Scientist: The target is a rhodanese-like domain-containing protein from Veillonellaceae: MKKVFIALTILLSCYVSANANYQITDTLDSSATYIDIRSINAKERLGADMKGAIWVDPHSLMDINDFLKSADKKKKYIIFCSCPHEEYSTALAEMMNREGFENIFILKDGWDVISNHHLTVRRSLL

The starting nanobody, numbered sequentially along its chain, is: QVQLVESGGGLVQPGGSLRLSCAASGFTFSDALMNWYRQVPGQGLEWVTSIYPFGYKRYADSVKGRFTVSRDNPKSTVSLQMNSLKPEDTGVYYCMALILDEDDTEHWGQGTQVTVSS

Predicted structure:
Amino acid sequence: MKKVFIALTILLSCYVSANANYQITDTLDSSATYIDIRSINAKERLGADMKGAIWVDPHSLMDINDFLKSADKKKKYIIFCSCPHEEYSTALAEMMNREGFENIFILKDGWDVISNHHLTVRRSLL
Amino acid sequence: QVQLVESGGGLVQPGGSLRLSCAASGFTFSDALMNWYRQVPGQGLEWVTSIYPFGYKRYADSVKGRFTVSRDNPKSTVSLQMNSLKPEDTGVYYCMALILDEDDTEHWGQGTQVTVSS
């Protein structure tokens, strides 16, 4: 007797990792260290940065590896991007998890949350 | 004009292998997050794998260890090597490109059929 499976519609992508040691959050935490993984083009297009965030260039494997090697793995990190489904934040979170980072969070809706809470400074340069 | 064209699908026996290819044009390929999705009969659209501009690869749990994604930026192609194929892998496989620095627009290919049957 064959079981009938009713498949639920899964929207465009599913980023769930069964072995993840990271969590998704929709709230800010002033005690956390923030990681901005927006590309330089996104930062310029959006015209602002989060005050105090550490930038990791998502197009530079060297920059990513330098962060993974040098960062304090016991700190609480909140990672954000401007990507529609946290794609770059998820990749970095997975890499940090493999490197033994202990408190990893992905900010849902990333830059939109940061900018809506007035935590930004204008990009003054260039 | 963005164009994605999948190829390499076909009929294969369980345990067999296939290599899918996706030829891309109309955008800066090296800047794109490239993805494979599949539409499995009786199920919704399912994410299979992603390959990031910086080379990081992610796989759905159902394909880890059997599938390998790769990209060739000079040729603007992404490939999916599928080994140890199962009947459950049957479906239409789609290539999708996302350029995260721009409009966050998903660009989809037309799909290629993979059928795993004895």

Colleague: All structures and binding changes here are computed predictions, not laboratory measurements.

Scientist: What does Y52→H/Y56→K/E102→S do? In CDR2, Y52 touches target E87, Y88 and A91 and hydrogen-bonds to E87's backbone. Y56 lies along target A91, E94, M95 and R98, hydrogen-bonding to E94. CDR3's E102 has no steady partner.

Colleague: The design is predicted to bind far worse, so the start remains the incumbent. No reliable pose emerges. Losing both tyrosines from the target helix may be costly, but the edits can't be separated.

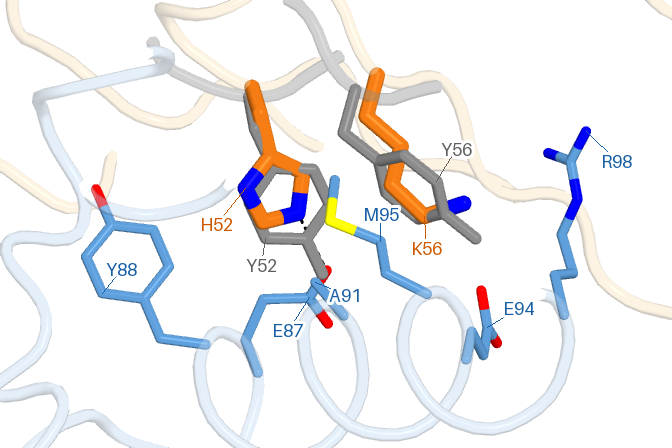
Y56→K and Y52→H near target E87, Y88, A91, E94, M95 and R98, with old side chains gray, new ones orange and target residues blue. These views use one predicted model apiece and draw its polar contacts as dashes; the text follows the consensus of the predictions, so the two can differ.

Scientist: And Y56→R alone, replacing the ring beside target E94, M95 and R98?

Colleague: That is predicted to diminish binding sharply, leaving the pose uncertain. Arginine could pair with E94, but probably covers this surface less well and brings positive charge near R98.

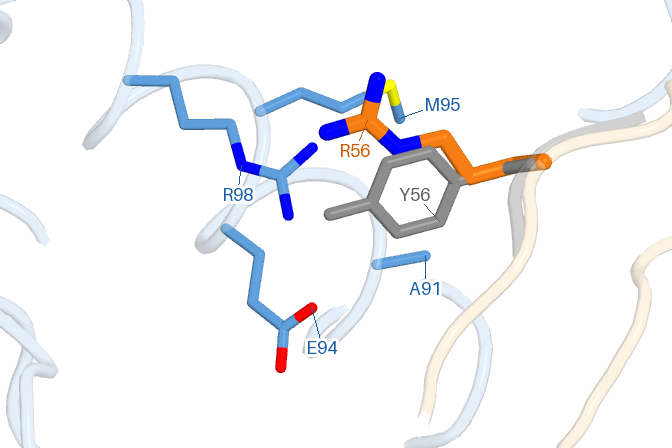
Y56→R, laid onto the earlier pose, with target A91, E94, M95 and R98.

Scientist: What about D31→N/L98→I? CDR1's D31 grazes target H59 and Y88, while CDR3's L98 rests against target P84 and E87.

Colleague: It is predicted to bind worse. The pose moves, N31 only brushes H59, and I98 keeps P84 but loses E87. New polar contacts, including binder R58 with target E87, apparently don't compensate.

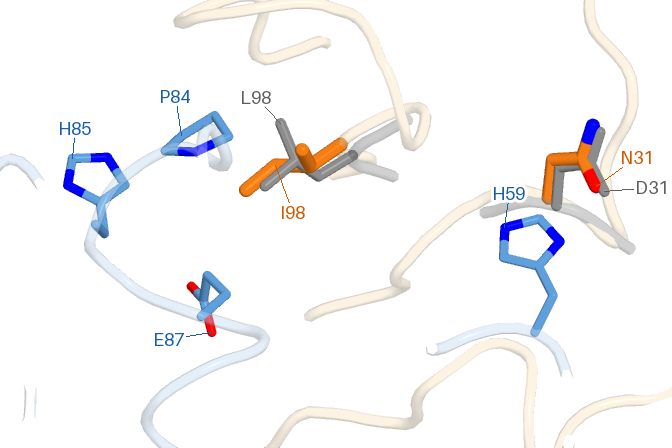
L98→I and D31→N with target H59, P84, H85 and E87.

Scientist: How does F54→W fare? This CDR2 ring sits among target P58, I64, Y88 and M95.

Colleague: Predicted binding is essentially unchanged, so the incumbent stays. Tryptophan keeps those neighbours and adds target A91 in a shifted pose. The largely hydrophobic patch seems to have room for it.

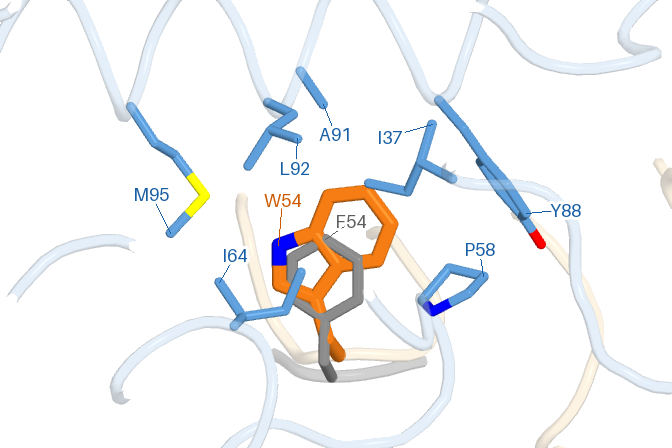
F54→W with target I37, P58, I64, Y88, A91, L92 and M95.

Scientist: Take D31→E/L100→Y. D31 has only its glancing contacts, and CDR3's L100 touches target C83 and Y88.

Colleague: The pair is predicted to boost binding, and this design becomes the incumbent. As the pose adjusts, E31 meets target H59 and forms a backbone hydrogen bond with it. Y100 keeps leucine's partners, adds target S39 and A42, and makes a backbone hydrogen bond with target R45. Longer reach may help at either position.

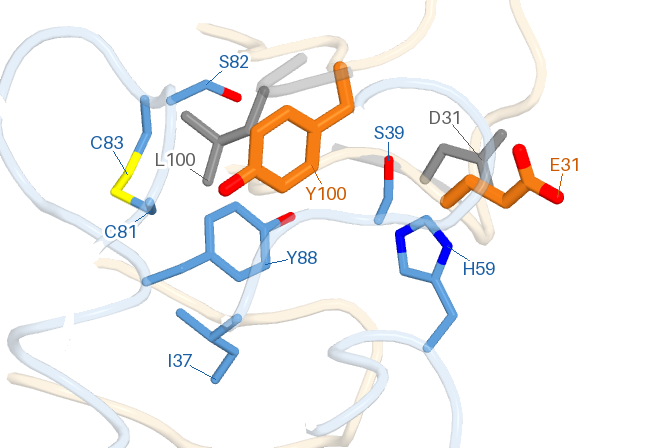
L100→Y and D31→E with target I37, S39, H59, C81, S82, C83 and Y88.

Scientist: What happens with A32→T/Y52→V? CDR1's A32 skims target Y88, and Y52 still spans target E87, Y88 and A91.

Colleague: Binding is predicted to be much worse. T32 finds no steady partner, V52 only grazes A91, and the displaced binder loses F54's contact with Y88. Valine is probably too short to replace the ring, though T32 may contribute.

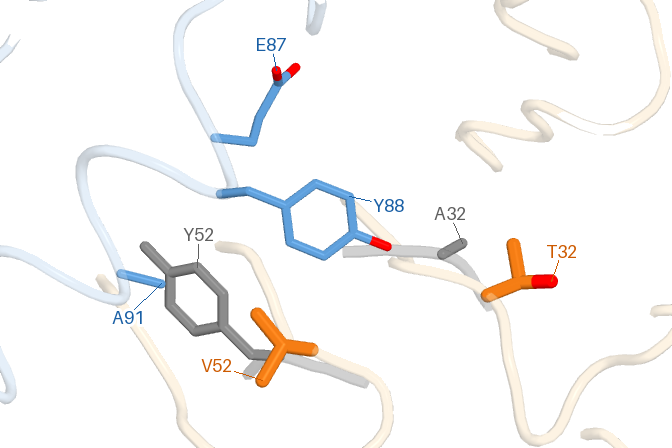
Y52→V and A32→T with target E87, Y88 and A91.

Scientist: And L33→I/Y52→P/L98→F? CDR1's L33 shares target E87 and Y88 with Y52, while L98 contacts target P84 and E87.

Colleague: This is predicted to diminish binding greatly, with no dependable pose. Proline removes the ring and constrains the backbone, but all three edits disturb the packing around E87, so blame is uncertain.

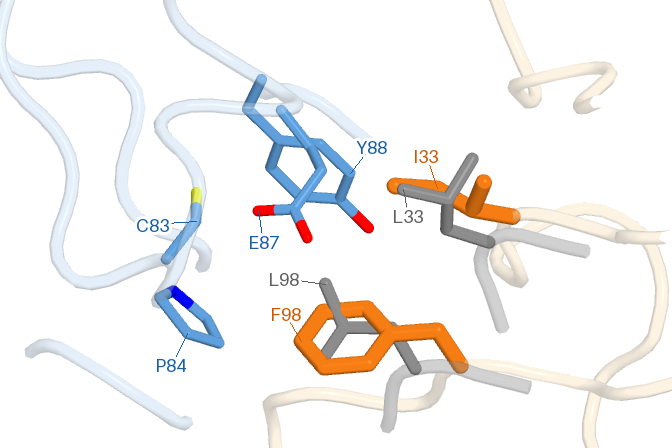
L98→F and L33→I with target C83, P84, E87 and Y88.

Scientist: What of E31→N/R58→N? E31 holds target H59. CDR2's R58 lies against target T90, A91 and E94 and forms a salt bridge with E94.

Colleague: The design is predicted to bind far worse, and its placement is unresolved. Asparagine is short and neutral, so losing the salt bridge is a plausible cause, although position 31 changes too.

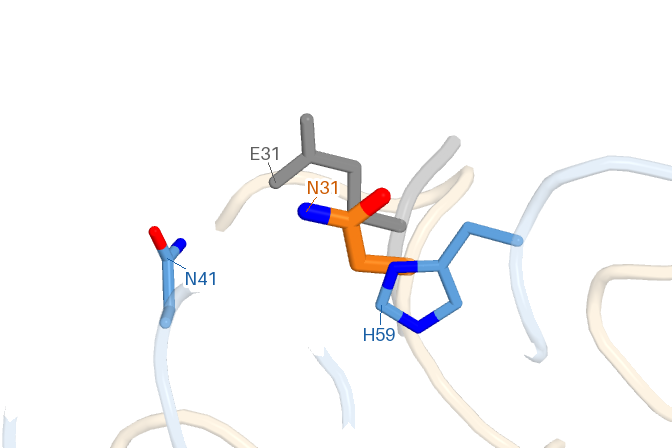
E31→N with target N41 and H59.

Scientist: Consider Y56→W/D101→T/D104→Q. Y56 covers target A91, E94, M95 and R98. In CDR3, D101 hydrogen-bonds to target N41 and D104 touches target P84.

Colleague: Together they are predicted to diminish binding. W56 preserves tyrosine's contacts. T101 trades N41 for a backbone hydrogen bond with target R45, Q104 moves to target Y88, and binder Y100 leaves target C83 and Y88 for H59. That rearrangement of CDR3 may be the cost.

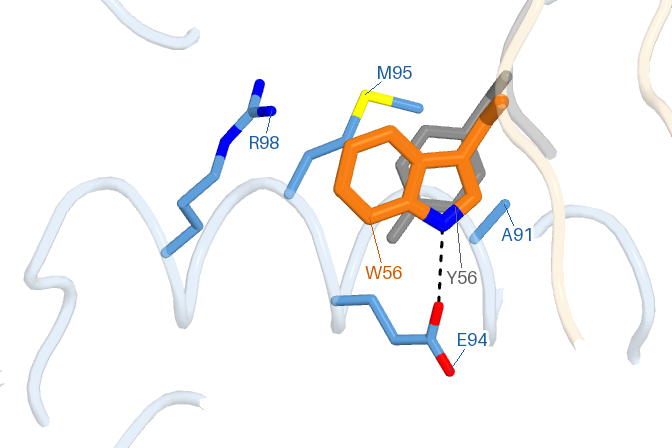
Y56→W with target A91, E94, M95 and R98.

Scientist: What does F54→W do now that the binder carries E31 and Y100? Here F54 touches target I64, Y88 and M95.

Colleague: This time it is predicted to bind better, and W54 joins the incumbent. The larger ring also reaches target P58, L61 and A91, probably filling the patch more completely. The pose shifts, bringing binder Y100 against target N41 and H59 and binder D103 into a hydrogen bond with target S82. An edit's value can depend on the rest of the binder.

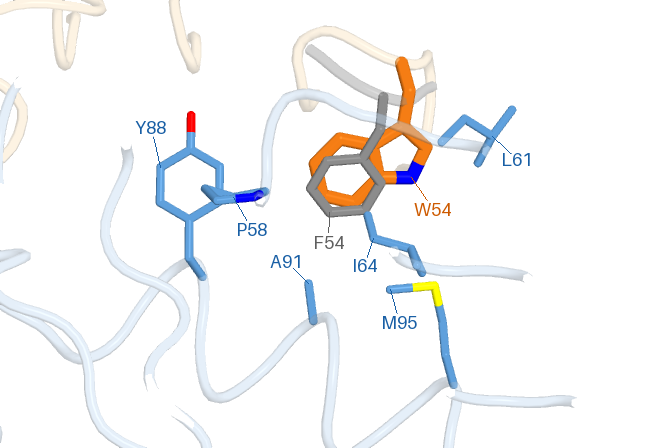
F54→W with target P58, L61, I64, Y88, A91 and M95.

Scientist: How about D104→V? D104 now forms a salt bridge with target R45.

Colleague: It is predicted to bind worse. Valine has no steady contact, and in the altered pose binder Y100 leaves target N41 and H59 while D103 loses target S82. The salt bridge may help position CDR3 in this incumbent.

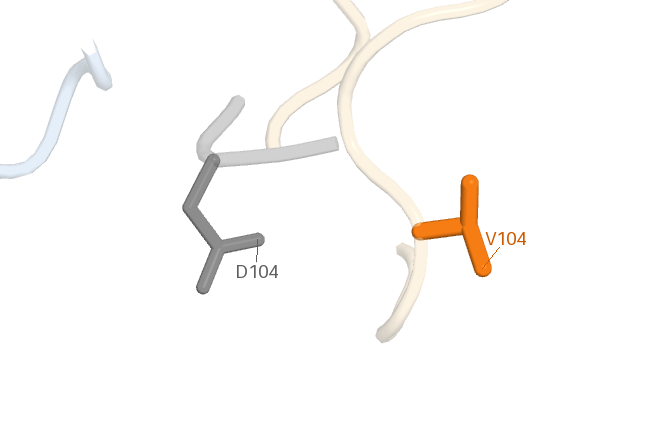
D104→V, with the old binder laid onto the new pose and no target residue near enough to draw.

Scientist: And Y52→F, removing the hydroxyl from the residue that hydrogen-bonds to target E87's backbone?

Colleague: That edit is predicted to diminish binding. The ring still meets target E87, Y88 and A91, but the hydrogen bond goes, and the binder shifts, breaking D104's salt bridge with target R45. The hydroxyl may steady this particular pose.

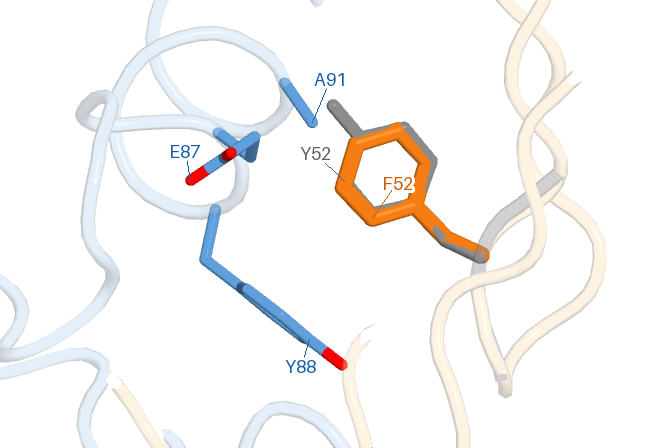
Y52→F, with the old binder laid onto the new pose, beside target E87, Y88 and A91.

Scientist: What about Y56→R/T105→I? Y56 touches target A91 and M95 and hydrogen-bonds to E94, while CDR3's T105 brushes target P84.

Colleague: It is predicted to bind much worse. R56 forms a salt bridge with E94 but sits near the positive target R98, and binder W54 loses target L61 and A91. I105 only grazes target R45. Given its earlier result alone, arginine is the likelier cause.

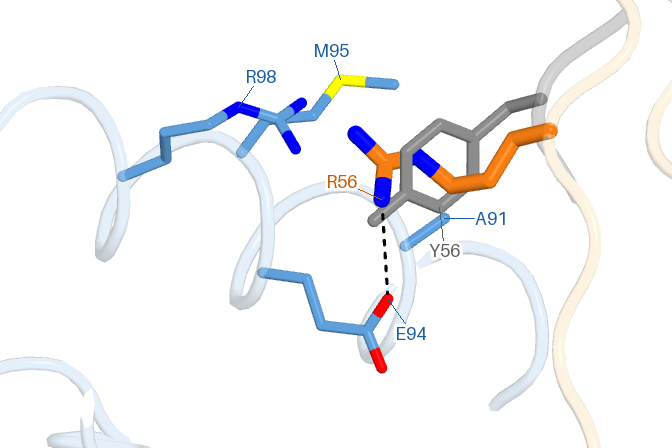
Y56→R with target A91, E94, M95 and R98.

Scientist: Take E31→L/L33→F/R58→H. E31 hydrogen-bonds to target H59, L33 touches target E87 and Y88, and R58 pairs with target E94.

Colleague: These are predicted to diminish binding severely, and no trustworthy pose results. Leucine's side chain can't hydrogen-bond, phenylalanine may crowd its site, and histidine is short and mostly uncharged. Any could contribute.

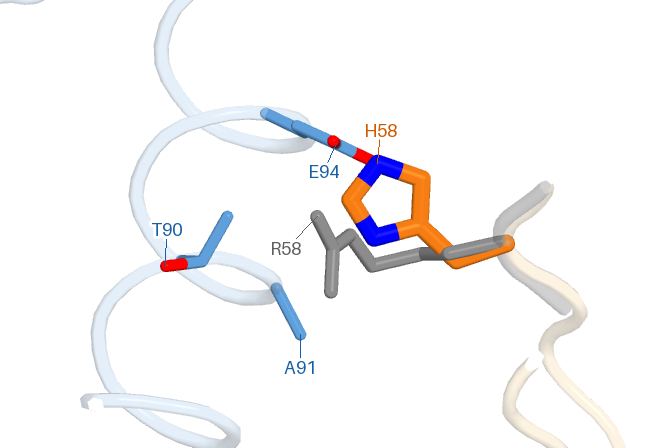
R58→H, laid onto the earlier pose, with target T90, A91 and E94.

Scientist: And R58→L/D104→G? These residues form salt bridges with target E94 and R45, respectively.

Colleague: Binding is predicted to be far worse, without a settled pose. Neither replacement carries a charge, so the binder probably loses anchors on both CDR2 and CDR3.

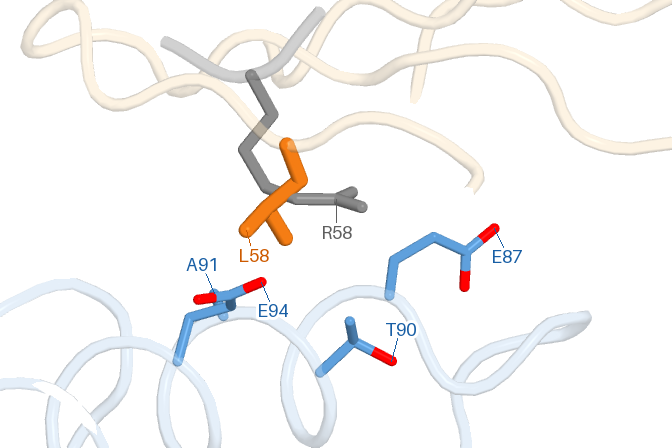
R58→L with target E87, T90, A91 and E94.

Scientist: How does W54→F/Y56→N/Y100→V fare? W54 fills the patch around target I64 and M95, Y56 spans target A91, E94 and M95, and Y100 touches target N41 and H59.

Colleague: The design is predicted to bind far worse and can't be placed reliably. All three side chains shrink, presumably leaving too little contact surface. Earlier incumbents accommodate F54, so it is unlikely to be the whole explanation.

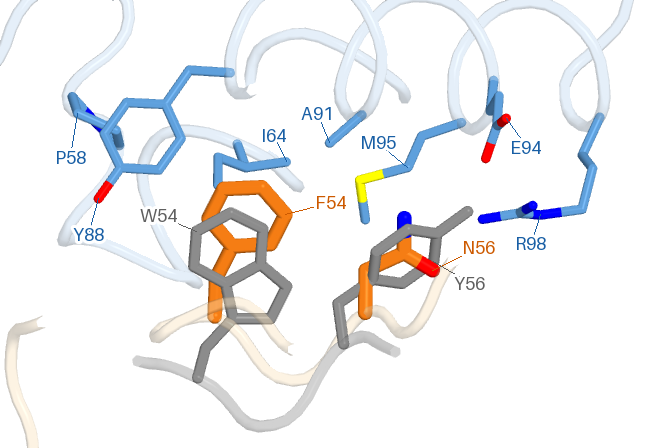
W54→F and Y56→N with target P58, I64, Y88, A91, E94, M95 and R98.

Scientist: What does R58→A do alone, cutting back the side chain along target T90, A91 and E94?

Colleague: It is predicted to diminish binding sharply. Alanine still touches E94, but the salt bridge is gone, and the shifted binder pulls Y52 away from target E87 and Y88. Arginine seems to keep CDR2 seated, consistent with the other replacements here.

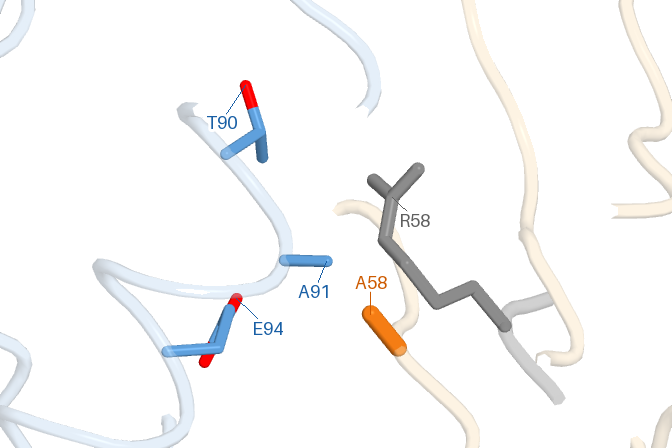
R58→A with target T90, A91 and E94.

Scientist: What about Y52→F/D104→V/E106→G? Y52 hydrogen-bonds to target E87's backbone and D104 pairs with target R45. CDR3's E106 touches target P84 and hydrogen-bonds to H85, close to the similarly charged E87.

Colleague: The combination is predicted to boost binding and becomes the incumbent, although Y52→F and D104→V are each unfavorable alone. F52 keeps the ring's contacts, V104 now reaches P84, and G106 has no steady partner. In the new pose, binder E31 hydrogen-bonds to target N41 and Y100 meets R45. Removing repulsion from E87, or loosening the loop, may allow this arrangement, but E106→G never appears alone, so it can't take sole credit.

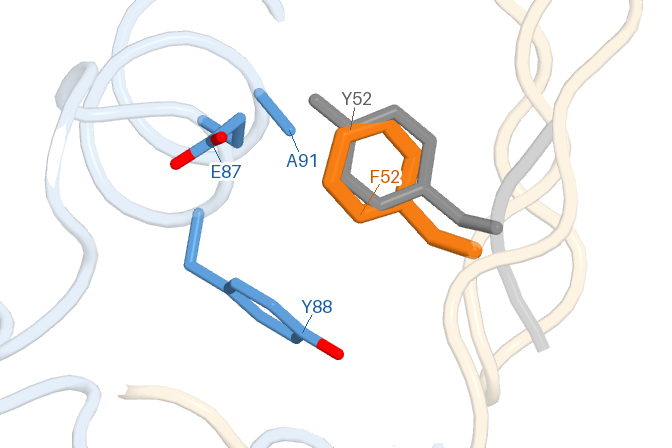
Y52→F with target E87, Y88 and A91.

Scientist: Which design is best overall?

Colleague: That one, carrying D31→E/Y52→F/F54→W/L100→Y/D104→V/E106→G. It is predicted to bind far better than the start, with a confidently modelled interface: QVQLVESGGGLVQPGGSLRLSCAASGFTFSEALMNWYRQVPGQGLEWVTSIFPWGYKRYADSVKGRFTVSRDNPKSTVSLQMNSLKPEDTGVYYCMALIYDEDVTGHWGQGTQVTVSS

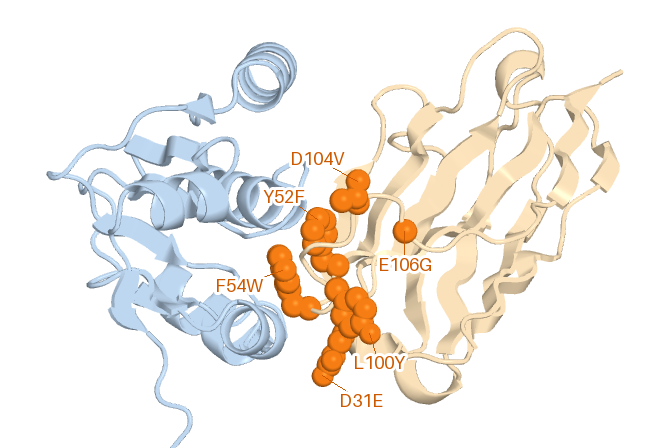
The final complex, with the target pale blue, the binder pale orange and side chains that differ from the start as orange spheres.

Scientist: So what does this target want from a binder?

Colleague: The predictions favor a CDR2 that covers the target helix from E87 to R98. That means an aromatic ring at binder position 52 against E87, Y88 and A91, tryptophan at 54 in the hydrophobic patch around L61, I64 and M95, and tyrosine at 56 with arginine at 58, both engaging E94. Binder L33 and P53 complete the packing around target Y88.

At the edges, the favored design has E31 reaching target N41 and H59, D101 hydrogen-bonding to target S39, Y100 and E102 meeting target R45, and V104 against target P84. These contacts vary with the pose, and their individual value is less certain.

The predictions argue against small residues at binder position 52, positive charge at 56 near target R98, and replacing binder R58. They favor F52 and V104 only in combination with each other and G106, so judge each edit in the design that carries it.